# Side-chain swaps in a minibinder against a DksA/TraR zinc finger protein

Target, an Actinomycetes zinc finger DksA/TraR C4-type domain-containing protein: MDDDGGMTTPDATTARSWIAARRAVVEERLAGVERRLAAVRSARGDWIDEEHDPEGFALTFEWQQAEGLRAEHRAELAELDAAEARVASGGYGICTVCGQPIPAGQLELRPARTVCVACTDR

Starting minibinder, 90 residues: SKRRRLRILQRMVRLMEQIRASEHEDEKDVIADKISEVLVEHIHERKKAGDKDKEVAEALAELRQALKDKDWPKAERILRRLVRRLKREL

Predicted structure:
Amino acid sequence: MDDDGGMTTPDATTARSWIAARRAVVEERLAGVERRLAAVRSARGDWIDEEHDPEGFALTFEWQQAEGLRAEHRAELAELDAAEARVASGGYGICTVCGQPIPAGQLELRPARTVCVACTDR
Amino acid sequence: SKRRRLRILQRMVRLMEQIRASEHEDEKDVIADKISEVLVEHIHERKKAGDKDKEVAEALAELRQALKDKDWPKAERILRRLVRRLKREL
């Protein structure tokens, strides 16, 4: 069996398995980021009146970094929902830039992907 | 081409340096995902070029395992060895 993906896309069962596995990973990471935000929020509440304080600036930076990660994870969960819809409609696994099947290894790693790595890096 | 494959390996080295500099495991995990995507691109470029070097294939498998194990120093050593090998061929 040749899995380099040049001529075929994965079947729906395989695609759903990859999507479910990735969703679990992203959900776990999101929970970790939410715990980090809660900790920063608790500490920052004590210092909010002293934004010139070096500890206040450090907590602001930590908050911004964690918020960025949260946004990234939430965006991927939304993309995974869209990928499930594409599996259901029969449009899954085709690069929107070049129109070719996305190599299976790229989909297994990032199943919400809509652009193959070659097209992303060009 | 060998220059494109070299650029891809060097990109992975720079991402490993970002892991080494990170203070947060959730950031390291995100960066490691990026490394894995770039590794898939490198393997794809090897197939396009017809590269059948078994020592490189074995090193890439070791790299994949080191990333899975979160053994960042080992992953970095493998990557730098691959860069040196490919530079020698240019």

The site on the target includes a helical surface bearing Arg22, Arg29, Val33, Arg36, Glu62, Gln65, Leu69 and Glu72, a C-terminal patch running from Gly105 to Asp121, and the acidic N-terminus. All structures and outcomes here are computed from models of the interface, and none is measured. Each round alters the template, meaning the best design so far, and its swaps carry forward only if they improve on it. Swaps always refer to binder residues.

## The second helix of the binder

Round 1 makes p.Glu37Tyr in helix 2, and the modelled interaction gets weaker. Neither the starting design nor the variant can be placed reliably on the target, so no contact explains the cost of trading an acid for an aromatic ring.

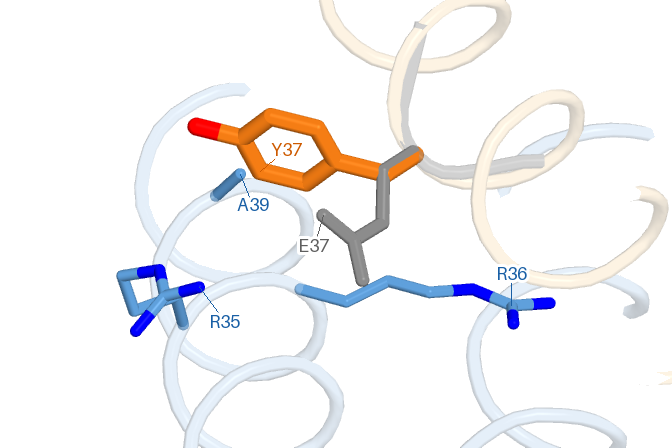
The p.Glu37Tyr swap with the old binder laid onto the new pose, showing the old side chain in gray, the new in orange, and target Arg35, Arg36 and Ala39 in blue. Here and below, any dashes link polar atoms that lie close in one sampled model; some don't hold up in repeat predictions, and the text doesn't count them.

In round 2, p.Asp26Glu is expected to hurt. This helix 2 side chain keeps its charge and grows by one carbon, but both poses are uncertain and the cause stays open.

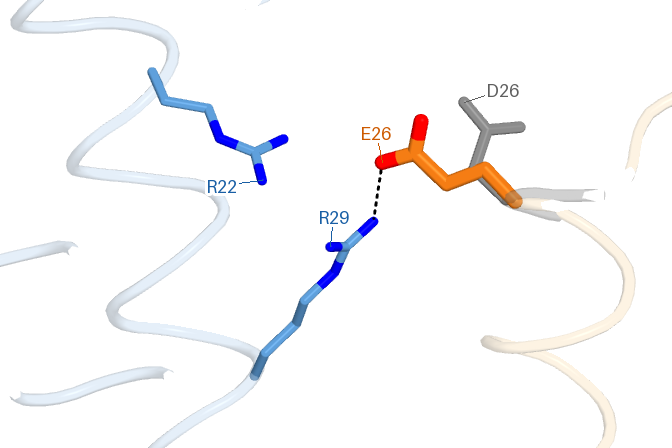
The p.Asp26Glu swap with target Arg22 and Arg29, the old binder laid onto the new pose.

Round 3 makes p.Glu41Leu, which is predicted to be advantageous. The binder now takes a well-defined pose, with Leu41 of helix 2 resting against target Val117. A nonpolar side chain probably suits that valine better than a carboxylate, which is costly to remove from water. This variant becomes the template.

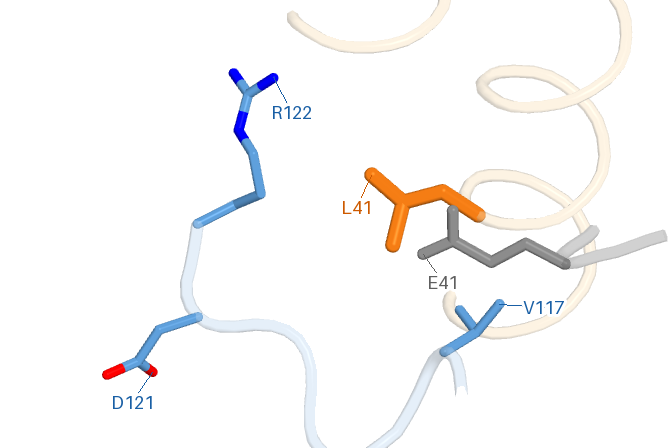
The p.Glu41Leu swap with target Val117, Asp121 and Arg122.

Round 4 combines p.Lys34Arg + p.Glu37Asp + p.Glu62Lys, and the modelled interaction gets stronger. On helix 2, Arg34 forms a salt bridge with target Glu72, where lysine has no lasting partner. Asp37 stays against target Arg110, moves its salt bridge there from Arg113, and lets go of Leu109. Binder position 62, on helix 3, has no stable contact in either form, while binder Lys47 gains a bridge to target Asp4. The new charge pairs may contribute, but no swap is isolated. All three carry forward.

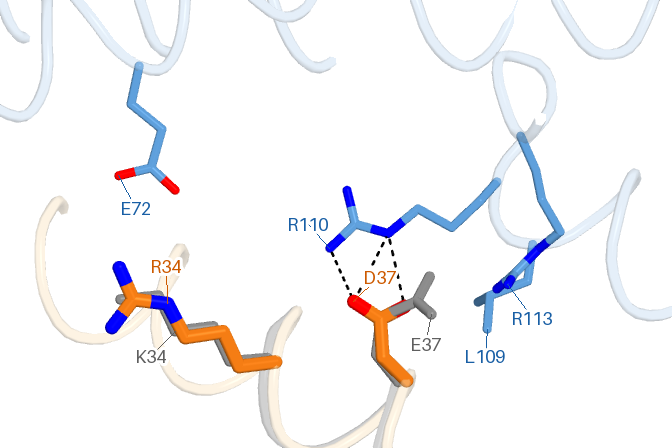
The p.Glu37Asp and p.Lys34Arg swaps with target Glu72, Leu109, Arg110 and Arg113.

## Helix 3 and the patch around target Leu109

In round 5, p.Leu67Met is predicted to be damaging. Neither side chain at this helix 3 position holds a contact with the target. Flexible methionine may support the binder's fold less well, though the interface itself offers no explanation.

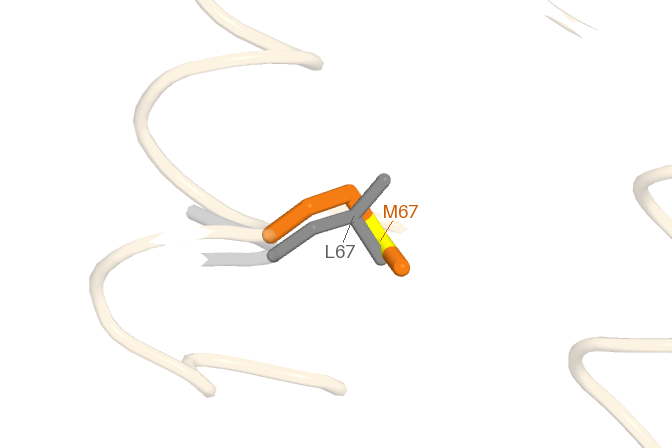
The p.Leu67Met swap, with no target residue near enough to draw.

Round 6 makes p.Val40Leu, which is expected to help. Valine on helix 2 lies against target Gln106 and Val117, whereas leucine meets Gln106 and Leu109. A close approach between like charges, binder Glu45 and target Asp121, also disappears. Access to Leu109 and leucine's greater preference for helices are both plausible reasons. Leu40 joins the template.

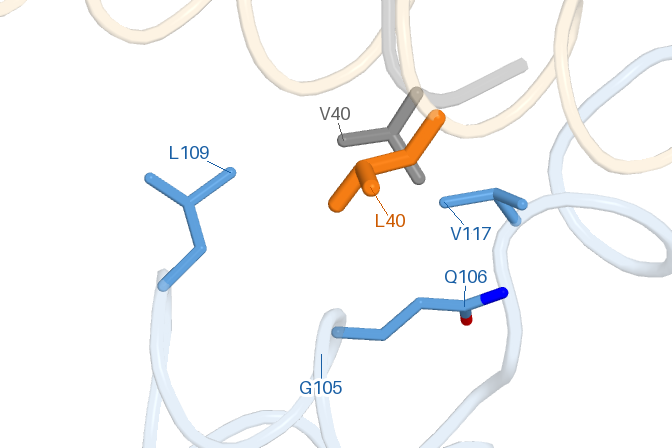
The p.Val40Leu swap with target Gly105, Gln106, Leu109 and Val117.

With p.Leu40Phe + p.His44Met in round 7, the modelled interaction gets much weaker. In the template, Leu40 fits against target Gln106 and Leu109, and His44, a helical turn along, against target Ala118. The variant has no dependable pose. A rigid ring may crowd the patch, or the histidine may be needed, and the pair leaves these possibilities unresolved.

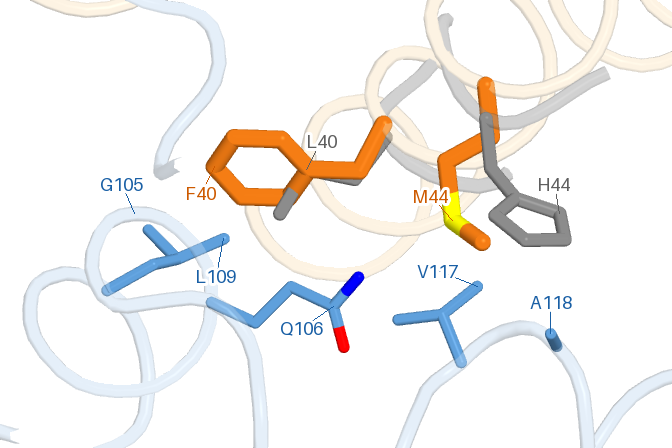
The p.Leu40Phe + p.His44Met swaps with target Gln106, Leu109, Val117 and Ala118.

## The target's arginines and N-terminus

Round 8 pairs p.Glu27Val + p.Asp37Glu, a combination predicted to be advantageous. Early in helix 2, Glu27 only grazes target Gln65 and Leu69, while valine settles against Gln65. Asp37, which in this template bridges to target Arg110 and Arg113, gives way to a longer acid that pairs with Arg113 and leans on Leu109. Binder Lys47 now nestles against target Asp4, and binder His24 loses a hydrogen bond to target Arg36. Closer packing at either swapped position could account for the gain. Both swaps are kept.

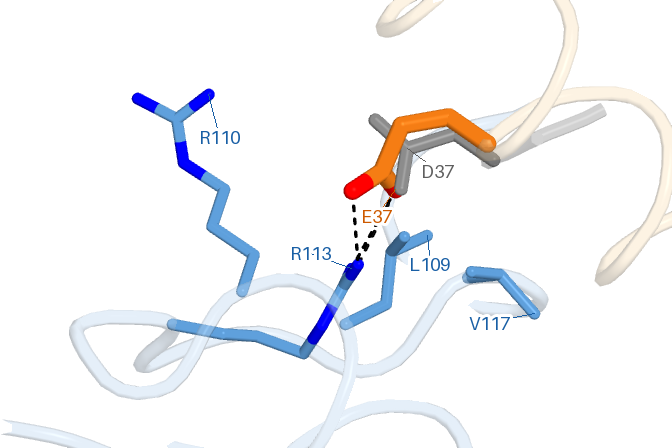
The p.Asp37Glu swap with target Leu109, Arg110, Arg113 and Val117.

In round 9, p.Leu60Ala is predicted to be tolerated, with no real change. Neither residue engages the target consistently from helix 3, which may explain why the bulk is dispensable. Binder Lys47 loses its packing against target Asp4 at no evident cost. The template keeps Leu60.

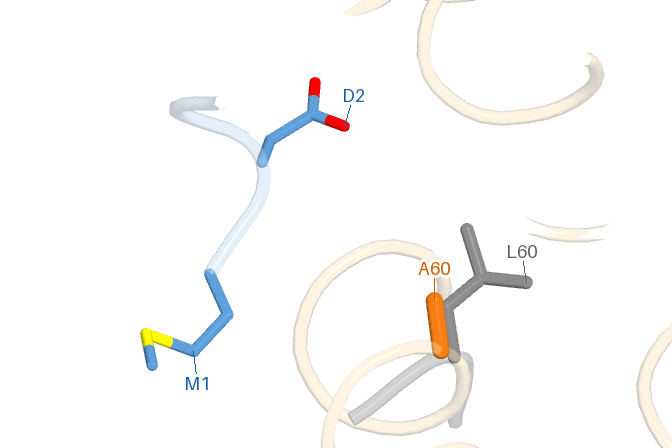
The p.Leu60Ala swap with target Met1 and Asp2.

Round 10 makes p.Asp26Asn + p.Leu60Lys, and the modelled interaction weakens. Asn26 still lies against target Val33 and Leu69, but the salt bridge to Arg36 becomes a hydrogen bond. Lys60 reaches the target where leucine does not, hydrogen bonding to the Met1 backbone and pairing with Asp2. Binder His24, Asp29 and Leu40 gain contacts with target Arg36, Arg29 and Val117 respectively, while Lys47 loosens against target Asp4. The lost charge at position 26 may outweigh these additions, or lysine may unsettle helix 3.

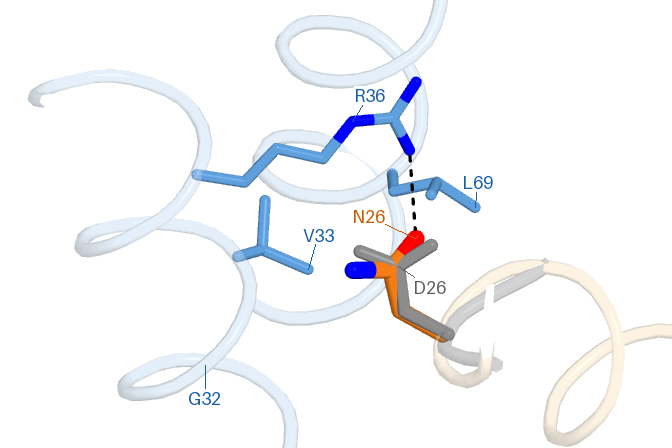
The p.Asp26Asn swap with target Gly32, Val33, Arg36 and Leu69.

With p.Ile43Leu in round 11, the modelled interaction stays about level. Isoleucine brushes target Asp3 and leucine brushes Asp2, while binder Lys47 again sits less snugly against target Asp4. This helix 2 position appears peripheral, and Ile43 stays.

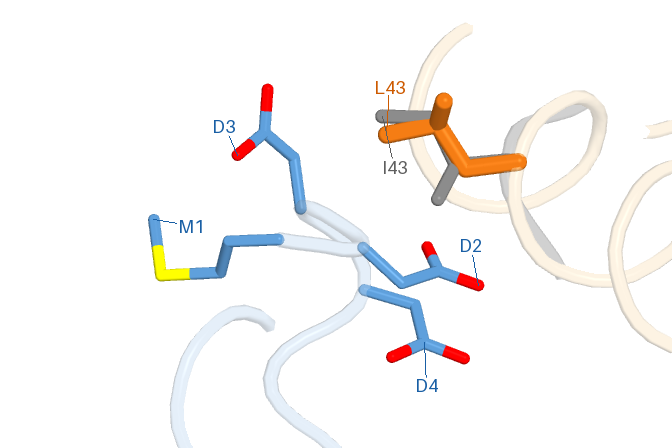
The p.Ile43Leu swap with target Met1, Asp2, Asp3 and Asp4.

## Helix 2 and its flanking loops

Round 12 makes p.Leu40Ala, which is expected neither to help nor to hurt. Leucine's close fit against target Gln106 and Leu109 gives way to glancing contact with Leu109 and Val117. Side-chain bulk therefore seems unnecessary here, and the helix preference that alanine shares with leucine may matter more. The template is unchanged.

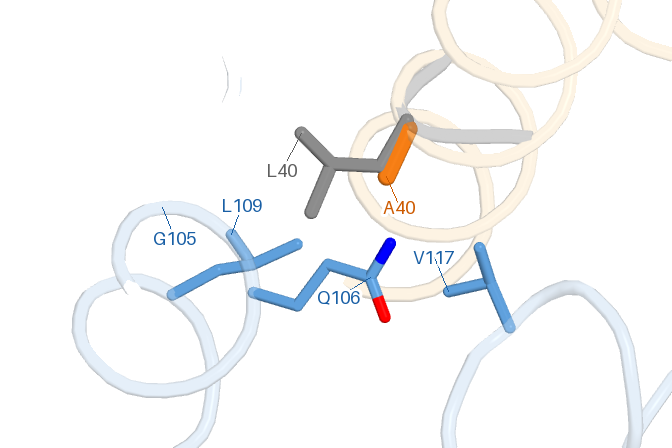
The p.Leu40Ala swap with target Gly105, Gln106, Leu109 and Val117.

In round 13, p.His24Asn is predicted to be damaging. From the loop before helix 2, histidine lies against target Arg36 and hydrogen bonds to target Glu62. Asparagine trades these for a hydrogen bond to target Gln65, and binder Lys47 loses its packing with target Asp4. The ring probably offers a combination of flat surface and polar reach that the smaller amide cannot match.

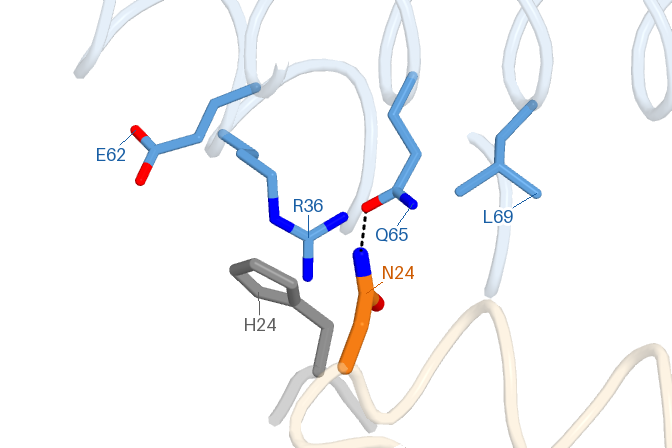
The p.His24Asn swap with target Arg36, Glu62, Gln65 and Leu69.

Round 14 makes p.Leu40Val, and the modelled interaction gets weaker. Valine retains target Gln106 but misses Leu109. Binder Lys47 loses both its packing and its salt bridge with target Asp4, although binder Glu37 gains a bridge to target Arg110. Since alanine is tolerated, small size alone is an unlikely cause. Valine branches next to the backbone, which may suit this helix poorly.

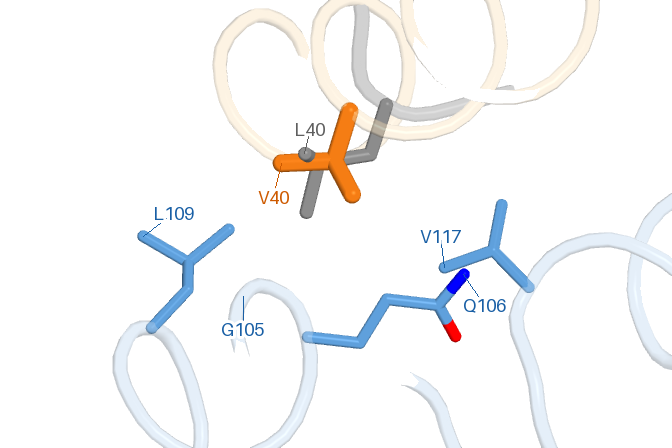
The p.Leu40Val swap with target Gly105, Gln106, Leu109 and Val117.

Round 15 combines p.Glu37Met + p.Asp51Ile and is expected to hurt badly. Methionine lies along target Leu109 and Arg110 but cannot replace glutamate's salt bridge to Arg113. Position 51, in a binder loop, has no lasting target contact either way, and binder Lys47 shifts from target Asp4 to Asp3. Removing an acid beside the arginines is a likely cost, though a hydrophobic residue could also disturb the loop.

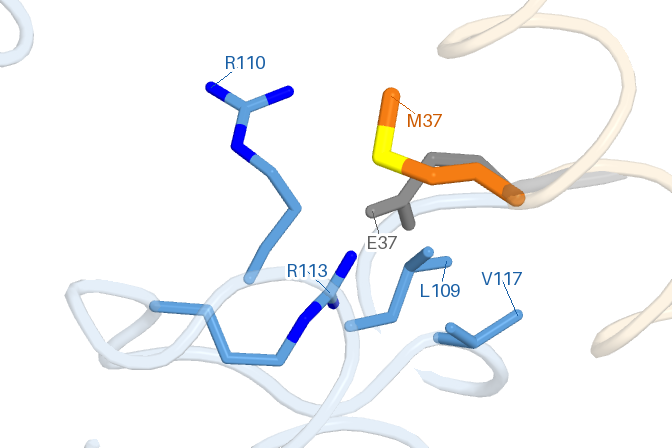
The p.Glu37Met swap with target Leu109, Arg110, Arg113 and Val117.

## Around target Val117 and the acidic tail

In round 16, p.Leu40Tyr + p.Leu41Lys + p.Ile43Tyr is predicted to be severely damaging. In the template, Leu40 covers target Gln106 and Leu109, Leu41 covers target Val117 and Asp121, and Ile43 skims target Asp3. The variant cannot be placed with confidence. Large rings and a charge facing Val117 could each spoil the fit, so no single swap takes the blame.

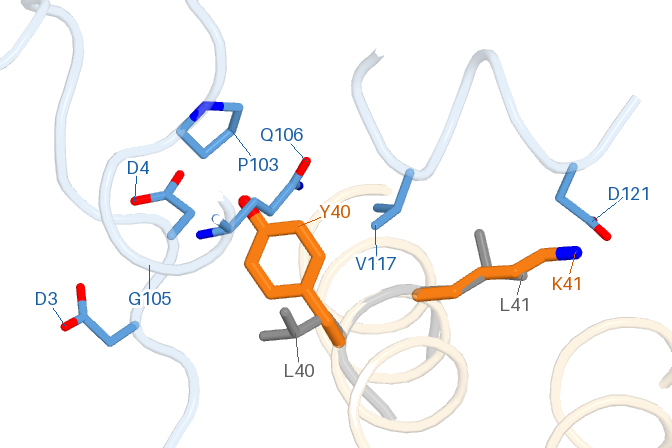
The p.Leu40Tyr and p.Leu41Lys swaps, laid onto the earlier design's pose, with target residues including Gln106, Val117 and Asp121.

Round 17 makes p.Leu60Ile, leaving the modelled interaction essentially unchanged. Both isomers are hydrophobic, and neither keeps a contact with the target from helix 3. Leu60 remains in the template.

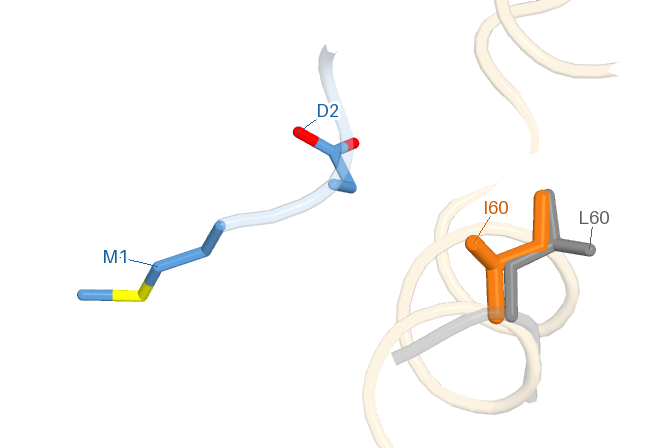
The p.Leu60Ile swap with target Met1 and Asp2.

In round 18, p.Ile43Ala + p.Ala57Lys is predicted to be tolerated, without gain. Alanine grazes target Asp3 much as isoleucine does, and position 57 on helix 3 finds no regular partner before or after. Binder Lys47 loses its close fit to target Asp4. Both swapped positions seem marginal to the interface, and neither swap is kept.

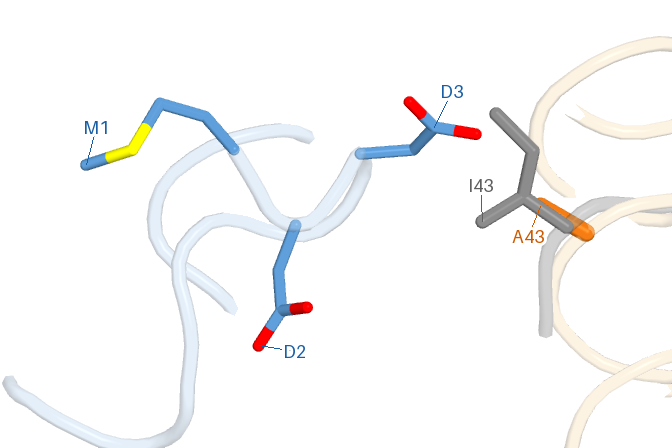
The p.Ile43Ala swap with target Met1, Asp2 and Asp3.

Round 19 makes p.Leu41Asn + p.Ile43His, which is expected to hurt. Asn41 still meets target Val117 but loses leucine's contact with Asp121, while position 43 stays in light touch with target Asp3. Binder Leu40 picks up Val117, and binder Glu45 comes close to the like-charged Asp121. Because position 43 accepts other swaps, the polar residue at 41 is the likelier cause, though histidine is not tested alone.

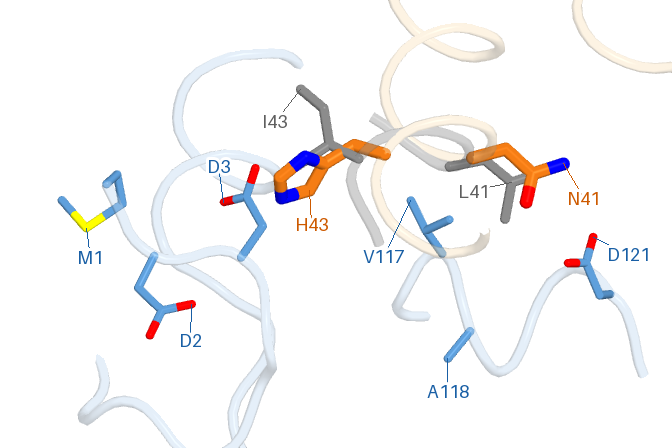
The p.Leu41Asn + p.Ile43His swaps with target Asp3, Val117, Ala118 and Asp121.

## The whole interface

The best design is the template from round 8: SKRRRLRILQRMVRLMEQIRASEHEDVKDVIADRISEVLLLHIHERKKAGDKDKEVAEALAKLRQALKDKDWPKAERILRRLVRRLKREL

It carries p.Glu27Val + p.Lys34Arg + p.Val40Leu + p.Glu41Leu + p.Glu62Lys, with position 37 back at its starting glutamate. Its modelled interaction is far stronger than that of the start, and its interface is predicted with confidence.

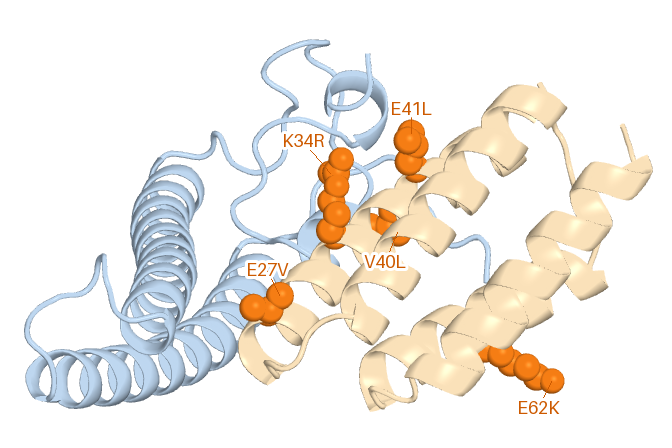
The final complex, with the target pale blue, the binder pale orange, and side chains that differ from the start as orange spheres.

The predictions favor a binder whose helix 2 sets nonpolar side chains among complementary charges. Leu41 against target Val117 has direct support from a single swap. Position 40, beside target Leu109, does best with helix-friendly leucine or alanine. Acids at binder positions 26 and 37 pair with target Arg36 and Arg113, and the binder's His24 ring links target Arg36 and Glu62.

Other contacts appear in the final model without being tested singly. Binder Val27, Val30, Ser36 and His44 rest against target Gln65, Leu69, Leu109 and Ala118 respectively. Binder Asp33 pairs with target Arg22 and Arg29, binder Arg4 and Arg11 with target Asp121, and binder Lys47 with target Asp4. The earlier bridge from Arg34 to target Glu72 is not among the final contacts.

Binder positions 43, 57 and 60 allow some variation. The predictions disfavor valine at 40, asparagine at 24, methionine at 67 and, in the starting design, glutamate at 26. Mostly on the evidence of combined swaps, they also argue against aromatic rings at 40, polar or charged residues at 41, and loss of the negative charge at 26 or 37.